# Side-chain replacements in a minibinder against an Acetobacter SLT domain protein

The target was a transglycosylase SLT domain-containing protein from Acetobacter.

Target sequence: MSGLYLPHVHALWVQPALAALPASLNTLSAQQGVLGIGNTESAGYRYIKQIGSGPALGFWQMEPATHDDAWANFIRFRPALQTALIGLLGGKGACAQRLADTPLYAAAMCRVQLYRAPMALPPAYNATAWATFWKTYYNTNKGAGNIIQATPYFQNAMGVT

Starting binder sequence: SKREEARELHRSFEKEIRQMLEFLKRVLKSVPPENRDDLIDSFERRVDRFMAEFFEAFAEASDGDPEAKRLMKRLLRRLRRKVRRAVRRLRRR

In silico complex, binder last:
């Protein structure tokens, strides 16, 4: 079963979301990373809710607790970032349900979570480095085997950017 | 009070820095030994940038209240010392 067409996801959601954020957050590597994360987390942009009983929401599979923690402990101290995210919400409140119903906001929140990492993003066009970074920081609950399975999803994302 | 607000904001920011440090510790377990110092240096630069951004946002929000700013500078200096101690321990390994 096929998911969404990656060039559309890139053009309609990932590019505009990152373009709305402070300029330093909008790099080619960040675009490839965010597109790749949604690709691997939602099996080709097929799911907006975690399969099974887990709480993750949206194509980027962010948990409500992670969303709320980012607002309370990171976004709150960054007025430019806060203003940009409020703009992407389009007048809606910043609750975790927006991750499921507002893909622009969800893509931007994925980028915010990556910004919280203790190191710089991997280089553009390096799918293995991106899969490793994703597993190490974004999706920390699974073993190293998921890096191998995720690498093609990042390679495919890099092919359309 | 403005002092209580400053301390609450500082505690929240300190929690964020501690989370970053915990992730750094996990990443360092899997990097080659020759790359550890560069990663730690990058972490320290990122923490310094985040502290500067936090202080600027705080100073703006406090309308330049000099007592609140002095307290926040003291708290951030203390946090910076804690981070430097933790980093020294990581470089030993």
């Amino acid at each position: 079963m096929s998911g969404l067409y990656l060039p559309h996801v890139h053009a309609l959601w990932v590019q505009p979301a990152l373009a709305a954020l402070p300029a330093s957050l909008n790099t080619l590597s960040a675009q490839q990373g965010v597109l790749g994360i949604g690709n691997t987390e939602s099996a080709g942009y097929r799911y907006i809710k975690q399969i099974g009983s887990g709480p993750a929401l949206g194509f980027w599979q962010m948990e409500p607790a992670t969303h709320d923690d980012a607002w309370a402990n990171f976004i709150r101290f960054r007025p430019a970032l806060q203003t940009a995210l409020i703009g992407l919400l389009g007048g809606k409140g910043a609750c975790a349900q927006r991750l499921a119903d507002t893909p622009l906001y969800a893509a931007a929140m994925c980028r915010v979570q990556l910004y919280r990492a203790p190191m710089a993003l991997p280089p553009a066009y390096n799918a293995t480095a991106w899969a490793t970074f994703w597993k190490t920081y974004y999706n920390t609950n699974k073993g190293a085997g998921n890096i191998i399975q995720a690498t093609p999803y990042f390679q495919n994302a890099m092919g359309v950017t | 009070s403005k002092r209580e607000e400053a301390r609450e904001l500082h505690r929240s920011f300190e929690k964020e820095i501690r989370q970053m440090l915990e992730f750094l510790k996990r990443v360092l377990k899997s990097v080659p030994p020759e790359n550890r110092d560069d990663l730690i240096d990058s972490f320290e630069r990122r923490v310094d940038r985040f502290m500067a951004e936090f202080f600027e946002a705080f100073a703006e929000a406090s309308d330049g209240d000099p007592e609140a700013k002095r307290l926040m500078k003291r708290l951030l200096r203390r946090l910076r010392r804690k981070v430097r101690r933790a980093v020294r321990r990581l470089r030993r390994r």

However plausible, the structures and binding effects described here were computed, not measured.

## S42→Q

S42→Q, when placed in helix 2 of the starting binder, shifted predicted binding very favorably. Serine had only grazed target A120, whereas glutamine lay against target M119 and hydrogen-bonded to the A120 backbone. The longer side chain probably brought a polar group within reach of this target loop while covering some of the methionine. This variant became the working design.

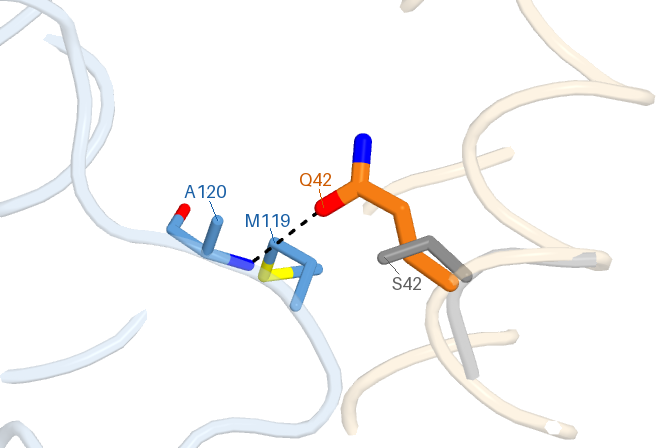
S42→Q beside target M119 and A120, with the old side chain gray, the new one orange and target residues blue. Only one of the repeated predictions is pictured each time, with dashes for its possible hydrogen bonds; the discussion ignores those that don't recur across predictions.

## L39→I

Once L39→I was introduced into helix 2, the binder was predicted to hold the target more loosely. Leucine had rested against target M119, which isoleucine scarcely reached. The two are equal in size, so branching closer to the backbone probably put the hydrophobic bulk in a less useful place. L39 was retained.

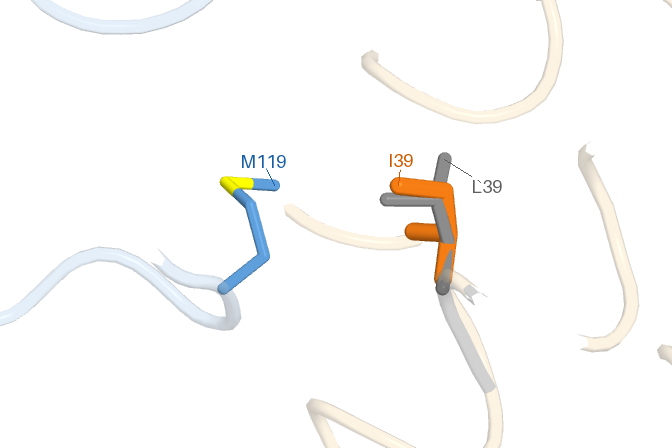
L39→I beside target M119.

## E8→A/S12→A

For predicted binding, E8→A/S12→A in helix 1 was detrimental. Binder E8 had formed a salt bridge with target R76, and S12 had hydrogen-bonded to target N73 and R76. The alanines lost these links, although position 12 still met target F77. Elsewhere, binder Q19 gained a hydrogen bond to target R116, and binder F50 parted from target R78. Depriving R76 of both polar partners may have caused the decline, and the pair was set aside.

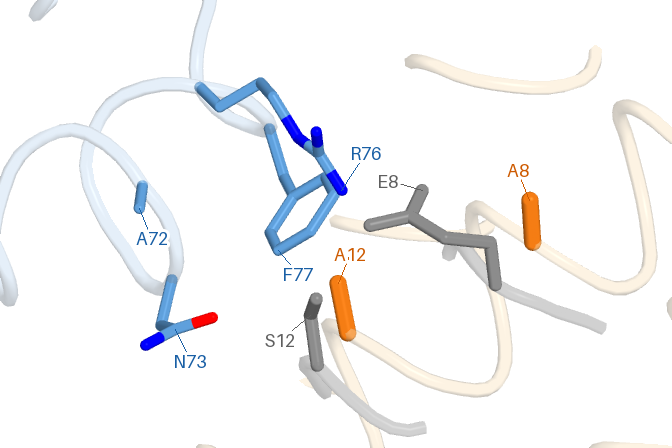
E8→A/S12→A with target A72, N73, R76 and F77.

## S12→A

Bearing S12→A alone, the binder was predicted to bind with about the same strength. The hydrogen bonds to target N73 and R76 again disappeared and contact with target F77 persisted, while binder V27 picked up target Y137. The serine hydroxyl thus seemed dispensable, at least with binder E8 present. The working design kept S12.

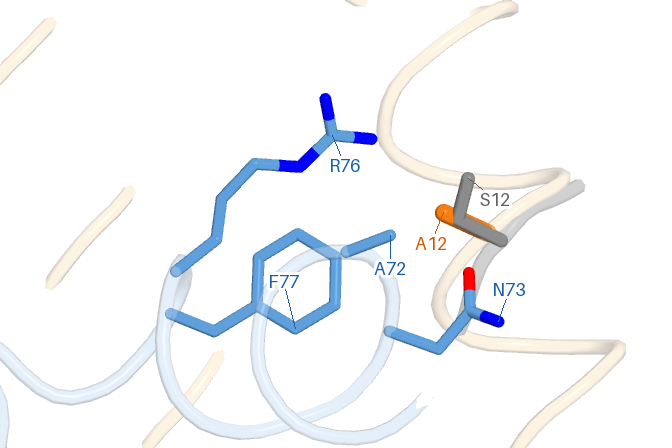
S12→A with target A72, N73, R76 and F77.

## F13→Y/Q19→R

Modelling indicated that F13→Y/Q19→R, both in helix 1, weakened the interface. Tyrosine met target F77 as phenylalanine had. Binder Q19 had only brushed target D69 and R116, whereas arginine lay along R116 and hydrogen-bonded to its backbone, bringing two positive charges close together.

Binder V27 gained contact with target Y137, but binder S12 lost its hydrogen bond to target N73, and binder L24 left target P118. This variant could not show which replacement was responsible, and it was not carried forward.

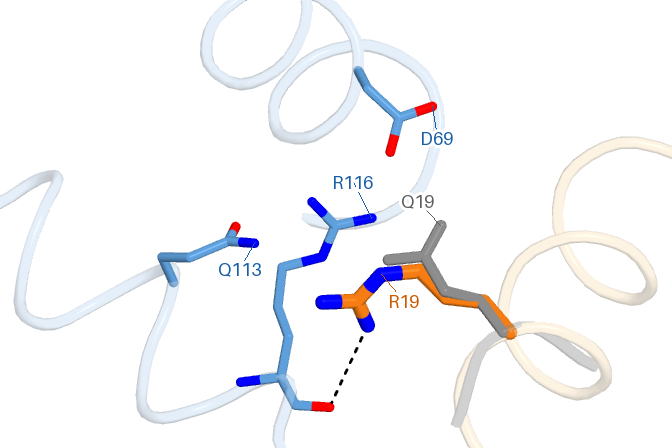
Q19→R with target D69, Q113 and R116.

## E5→F/S12→A

E5→F/S12→A, when placed in the working design, shifted predicted binding unfavorably. Position 5, early in helix 1, made no lasting target contact with either side chain, and A12 again lacked the hydrogen bonds to target N73 and R76. Since S12→A alone had been about neutral, E5→F was the likelier cause, though the contacts did not reveal why. Neither was kept.

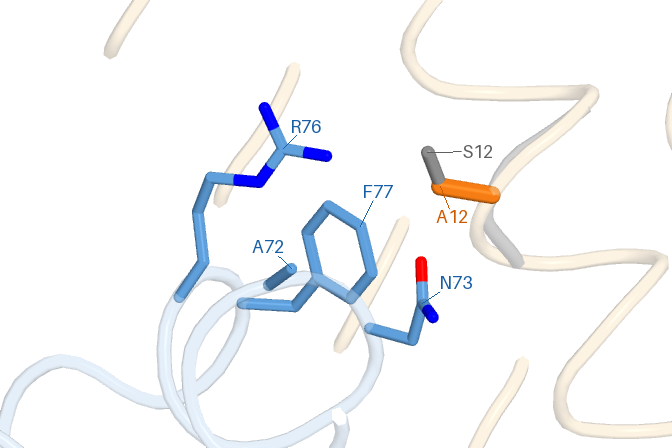
The S12→A replacement near target N73, R76 and F77.

## Q19→R/R46→K

Once Q19→R/R46→K was introduced, the binder was predicted to hold the target far more tightly. In place of glutamine's glancing contacts, binder R19 again ran alongside target R116 and bonded to its backbone despite their like charges. In helix 2, K46 preserved arginine's hydrogen bonds to the backbone of target Y115 and A117, but leaned on Y115 instead of target P118.

Binder E53 gained a hydrogen bond to target Y115, and binder V27 reached target Y137. The salt bridge from binder K15 to target D69 was lost, as was contact between binder F50 and target R78. The slimmer lysine may have allowed a better fit around Y115, but neither replacement was tested alone. Both entered the working design.

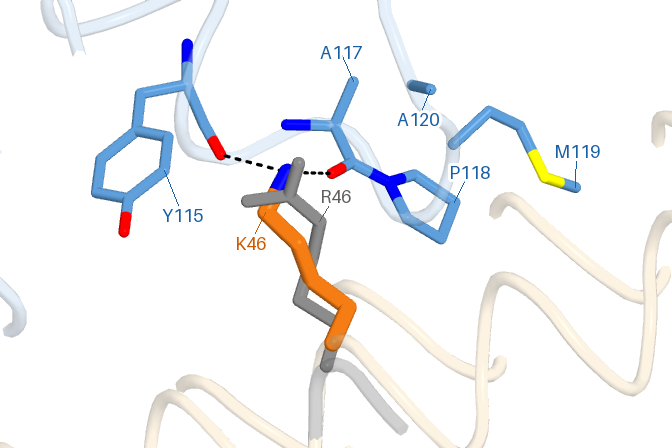
R46→K with target Y115, A117, P118, M119 and A120.

## K46→I

For predicted binding, K46→I was severely detrimental. The variant could not be placed reliably on the target, so its contacts were unknown. Lysine had donated hydrogen bonds to the backbone of target Y115 and A117, which a short, nonpolar side chain cannot do, and this probably explained the loss. K46 stayed.

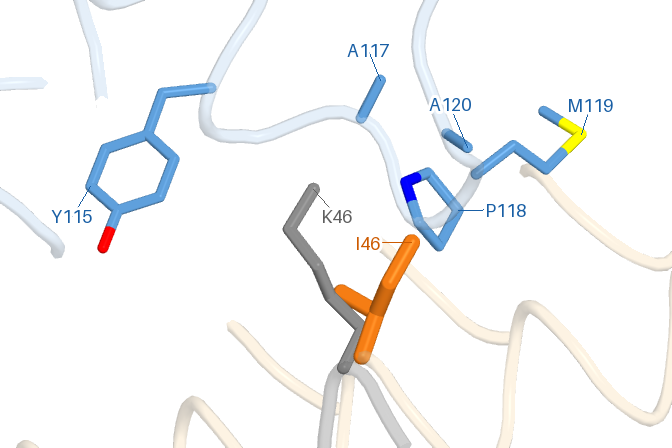
K46→I near target Y115, A117 and P118.

## E8→Q

Bearing E8→Q, the binder had essentially unchanged predicted affinity. The neutral amide gave up the salt bridge with target R76 and made only marginal contact there. This suggested that the charge pair contributed little while binder S12 was available. The replacement was not adopted.

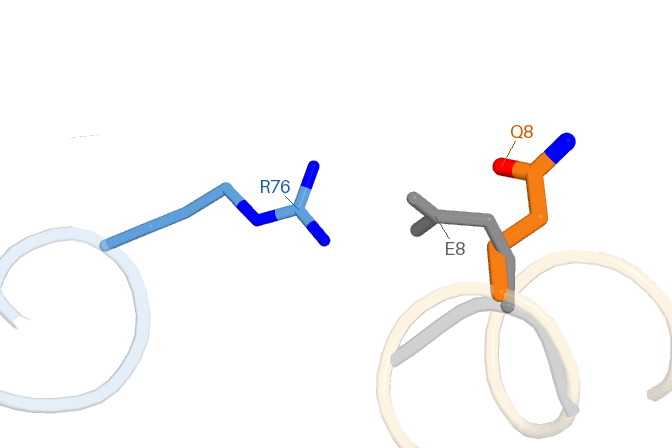
E8→Q beside target R76.

## E8→D

In the model, E8→D left the interface about as strong as before. Aspartate, though one methylene shorter, maintained the salt bridge with target R76. Side-chain length seemed to matter little here, and the working design kept E8.

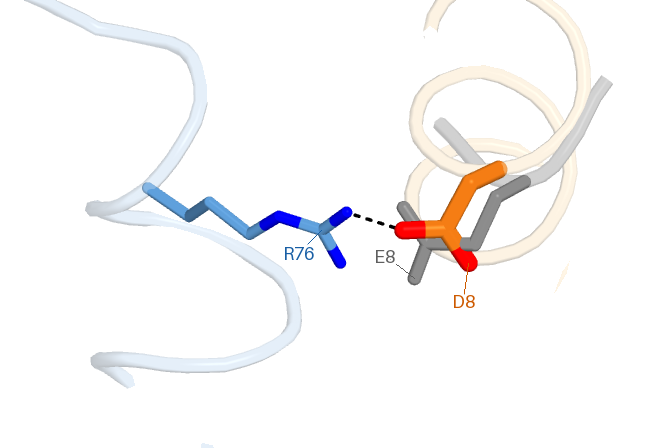
E8→D beside target R76.

## K15→S/E16→F

K15→S/E16→F, when placed in helix 1 of the working design, shifted predicted binding very unfavorably. No dependable bound arrangement emerged. Binder K15 had only skimmed target D69 and N73, but E16, although near the like-charged D69, had touched target F74 and formed a salt bridge with target R116. Exchanging that acid for a bulky ring was the more plausible cause, though the effects were not separated. Both replacements were discarded.

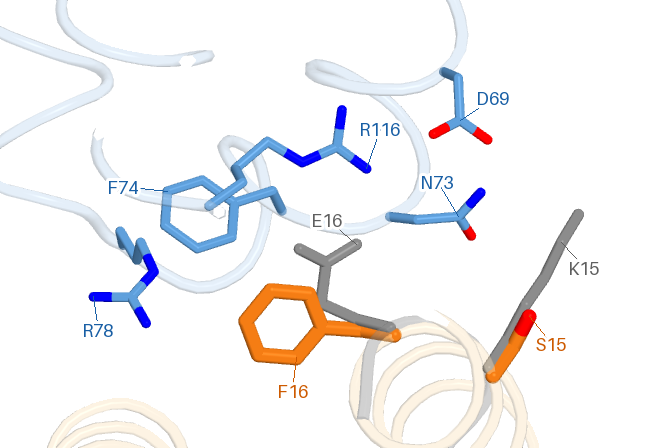
K15→S/E16→F laid onto the earlier design's pose, with target D69, N73, F74, R78 and R116.

## L39→I/F43→L

Once helix 2 carried L39→I/F43→L, the binder was expected to bind more loosely. Isoleucine again fell almost out of contact with target M119, while L43 met target P118 as phenylalanine had. New contacts from binder K46 to target P118 and from binder F50 to target R78 apparently did not compensate. The result resembled that of L39→I alone and left the effect of F43→L unresolved. The working design was unchanged.

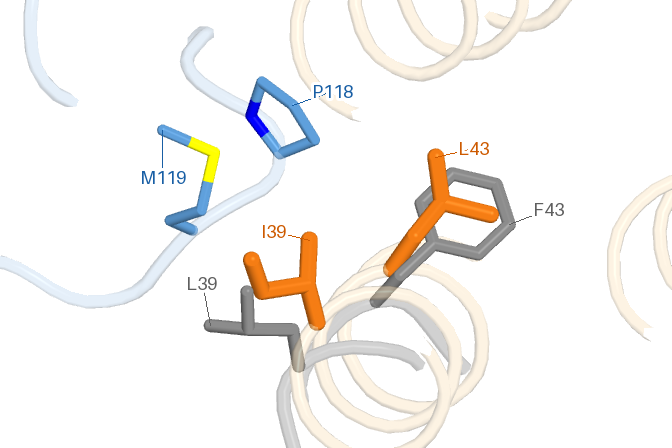
L39→I/F43→L with target P118 and M119.

## E16→D/F23→L

For predicted binding, E16→D/F23→L in helix 1 was beneficial. Aspartate kept the salt bridge with target R116 and remained near target D69, but no longer touched target F74. Binder F23 had spanned target P118, Y137 and T140, of which leucine retained only P118. Binder E53 settled against target R78, and binder F43 lost contact with target P118.

These mostly lost contacts did not readily explain the gain, although smaller side chains may have let the helices seat more comfortably. The replacements joined the working design together, their separate contributions unknown.

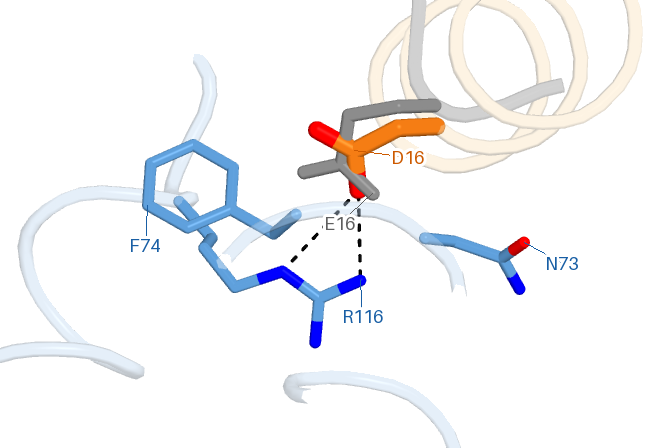
E16→D with target N73, F74 and R116.

## F13→Y/D16→E

Bearing F13→Y/D16→E, the binder was predicted to bind far less strongly. Binder F13 had rested on target F77, but tyrosine instead contacted target R78 and hydrogen-bonded to it. Glutamate at position 16 regained target F74 and kept the salt bridge with target R116.

Binder L23 reached target Y137, while binder S12 lost its hydrogen bond to target N73 and binder E53 its close fit against target R78. The added hydroxyl may have disturbed this region, although the longer acid could also have contributed. F13 and D16 were retained.

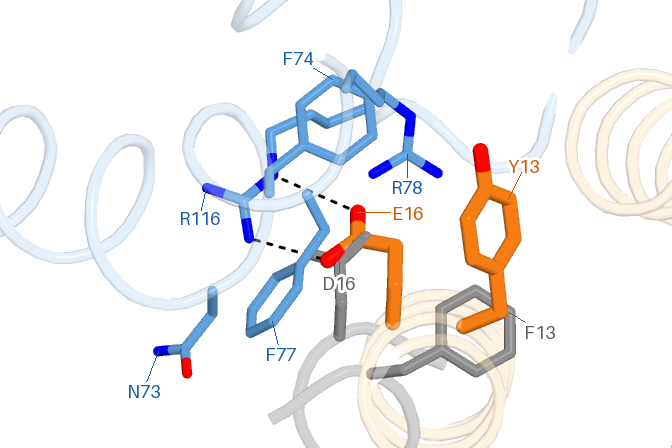
F13→Y/D16→E with target N73, F74, F77, R78 and R116.

## E8→A/K82→A

Modelling indicated that E8→A/K82→A left the strength of the interface much as it was. Alanine at position 8 abolished the salt bridge with target R76, and position 82, in helix 3, had no persistent target contact before or after. As with E8→Q, the bridge appeared expendable when binder S12 remained. The variant was not taken further.

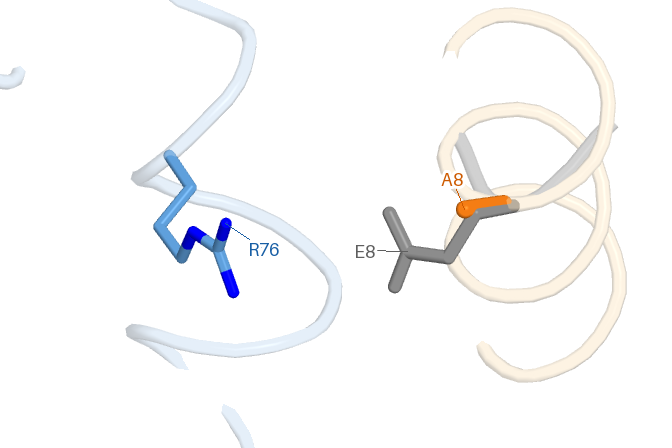
E8→A beside target R76.

## E5→F

E5→F, when placed alone in the working design, shifted predicted binding unfavorably. Neither side chain held a stable contact with the target, so the contacts offered no explanation. The result did support the earlier suspicion about this replacement in E5→F/S12→A. E5 was kept.

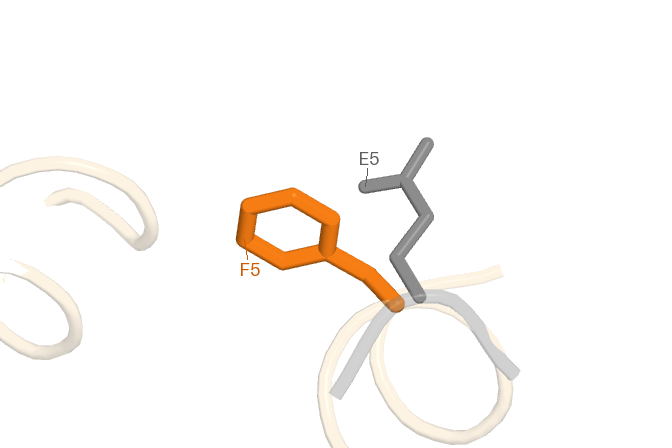
E5→F, with no target residue close enough to be drawn.

## E8→A/F13→Y

Once E8→A/F13→Y was introduced, the binder was predicted to hold the target more loosely. Position 8 lost its salt bridge with target R76. Tyrosine stayed against target F77, but binder E53 again lost its close fit with target R78. Because E8→A had been tolerated alongside K82→A, tyrosine was the likelier liability. The pair was rejected.

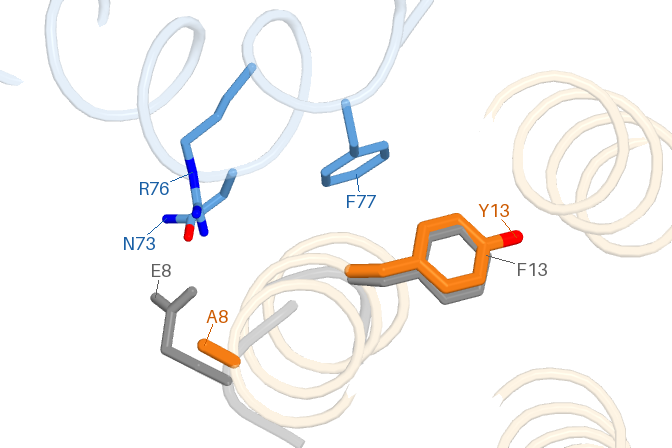
E8→A/F13→Y with target N73, R76 and F77.

## The design with E16→D/Q19→R/F23→L/S42→Q/R46→K

The best design overall carried E16→D/Q19→R/F23→L/S42→Q/R46→K. It was predicted to bind far better than the starting binder, and its interface was modelled with confidence.

Final binder sequence: SKREEARELHRSFEKDIRRMLELLKRVLKSVPPENRDDLIDQFERKVDRFMAEFFEAFAEASDGDPEAKRLMKRLLRRLRRKVRRAVRRLRRR

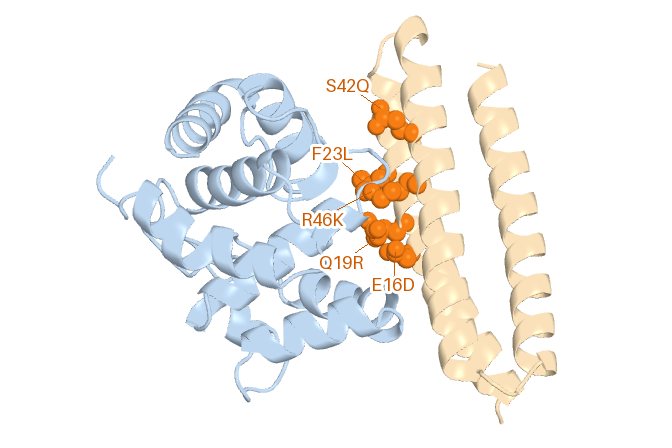
The final complex, with the target pale blue, the binder pale orange and side chains that differ from the start as orange spheres.

## What the predictions favored

Along the target segment from Y115 to A120, the predictions favored long polar side chains that could lie against the surface and hydrogen-bond to its backbone. Binder Q42 was the clearest example, having given a large gain by itself. Binder R19 and K46 made similar contacts and helped as a pair. Around them, binder M20 and L23 covered target P118, binder V27 met target T136 and Y137, and leucine at binder position 39 suited target M119.

On the target's aromatic patch, the favored design set binder F13 and F54 against target F77, and binder F50 against target F74 and Y115. Binder E53 paired with target R78, and an acid at binder position 16 paired with target R116, best as aspartate together with L23. Target R76 appeared to need a polar partner at binder position 8 or 12, though not at both.

The predictions argued against isoleucine at binder position 39 or 46, phenylalanine at position 5, and alanine at positions 8 and 12 together. They also disfavored K15→S/E16→F and every variant containing F13→Y, although that tyrosine was never tested alone.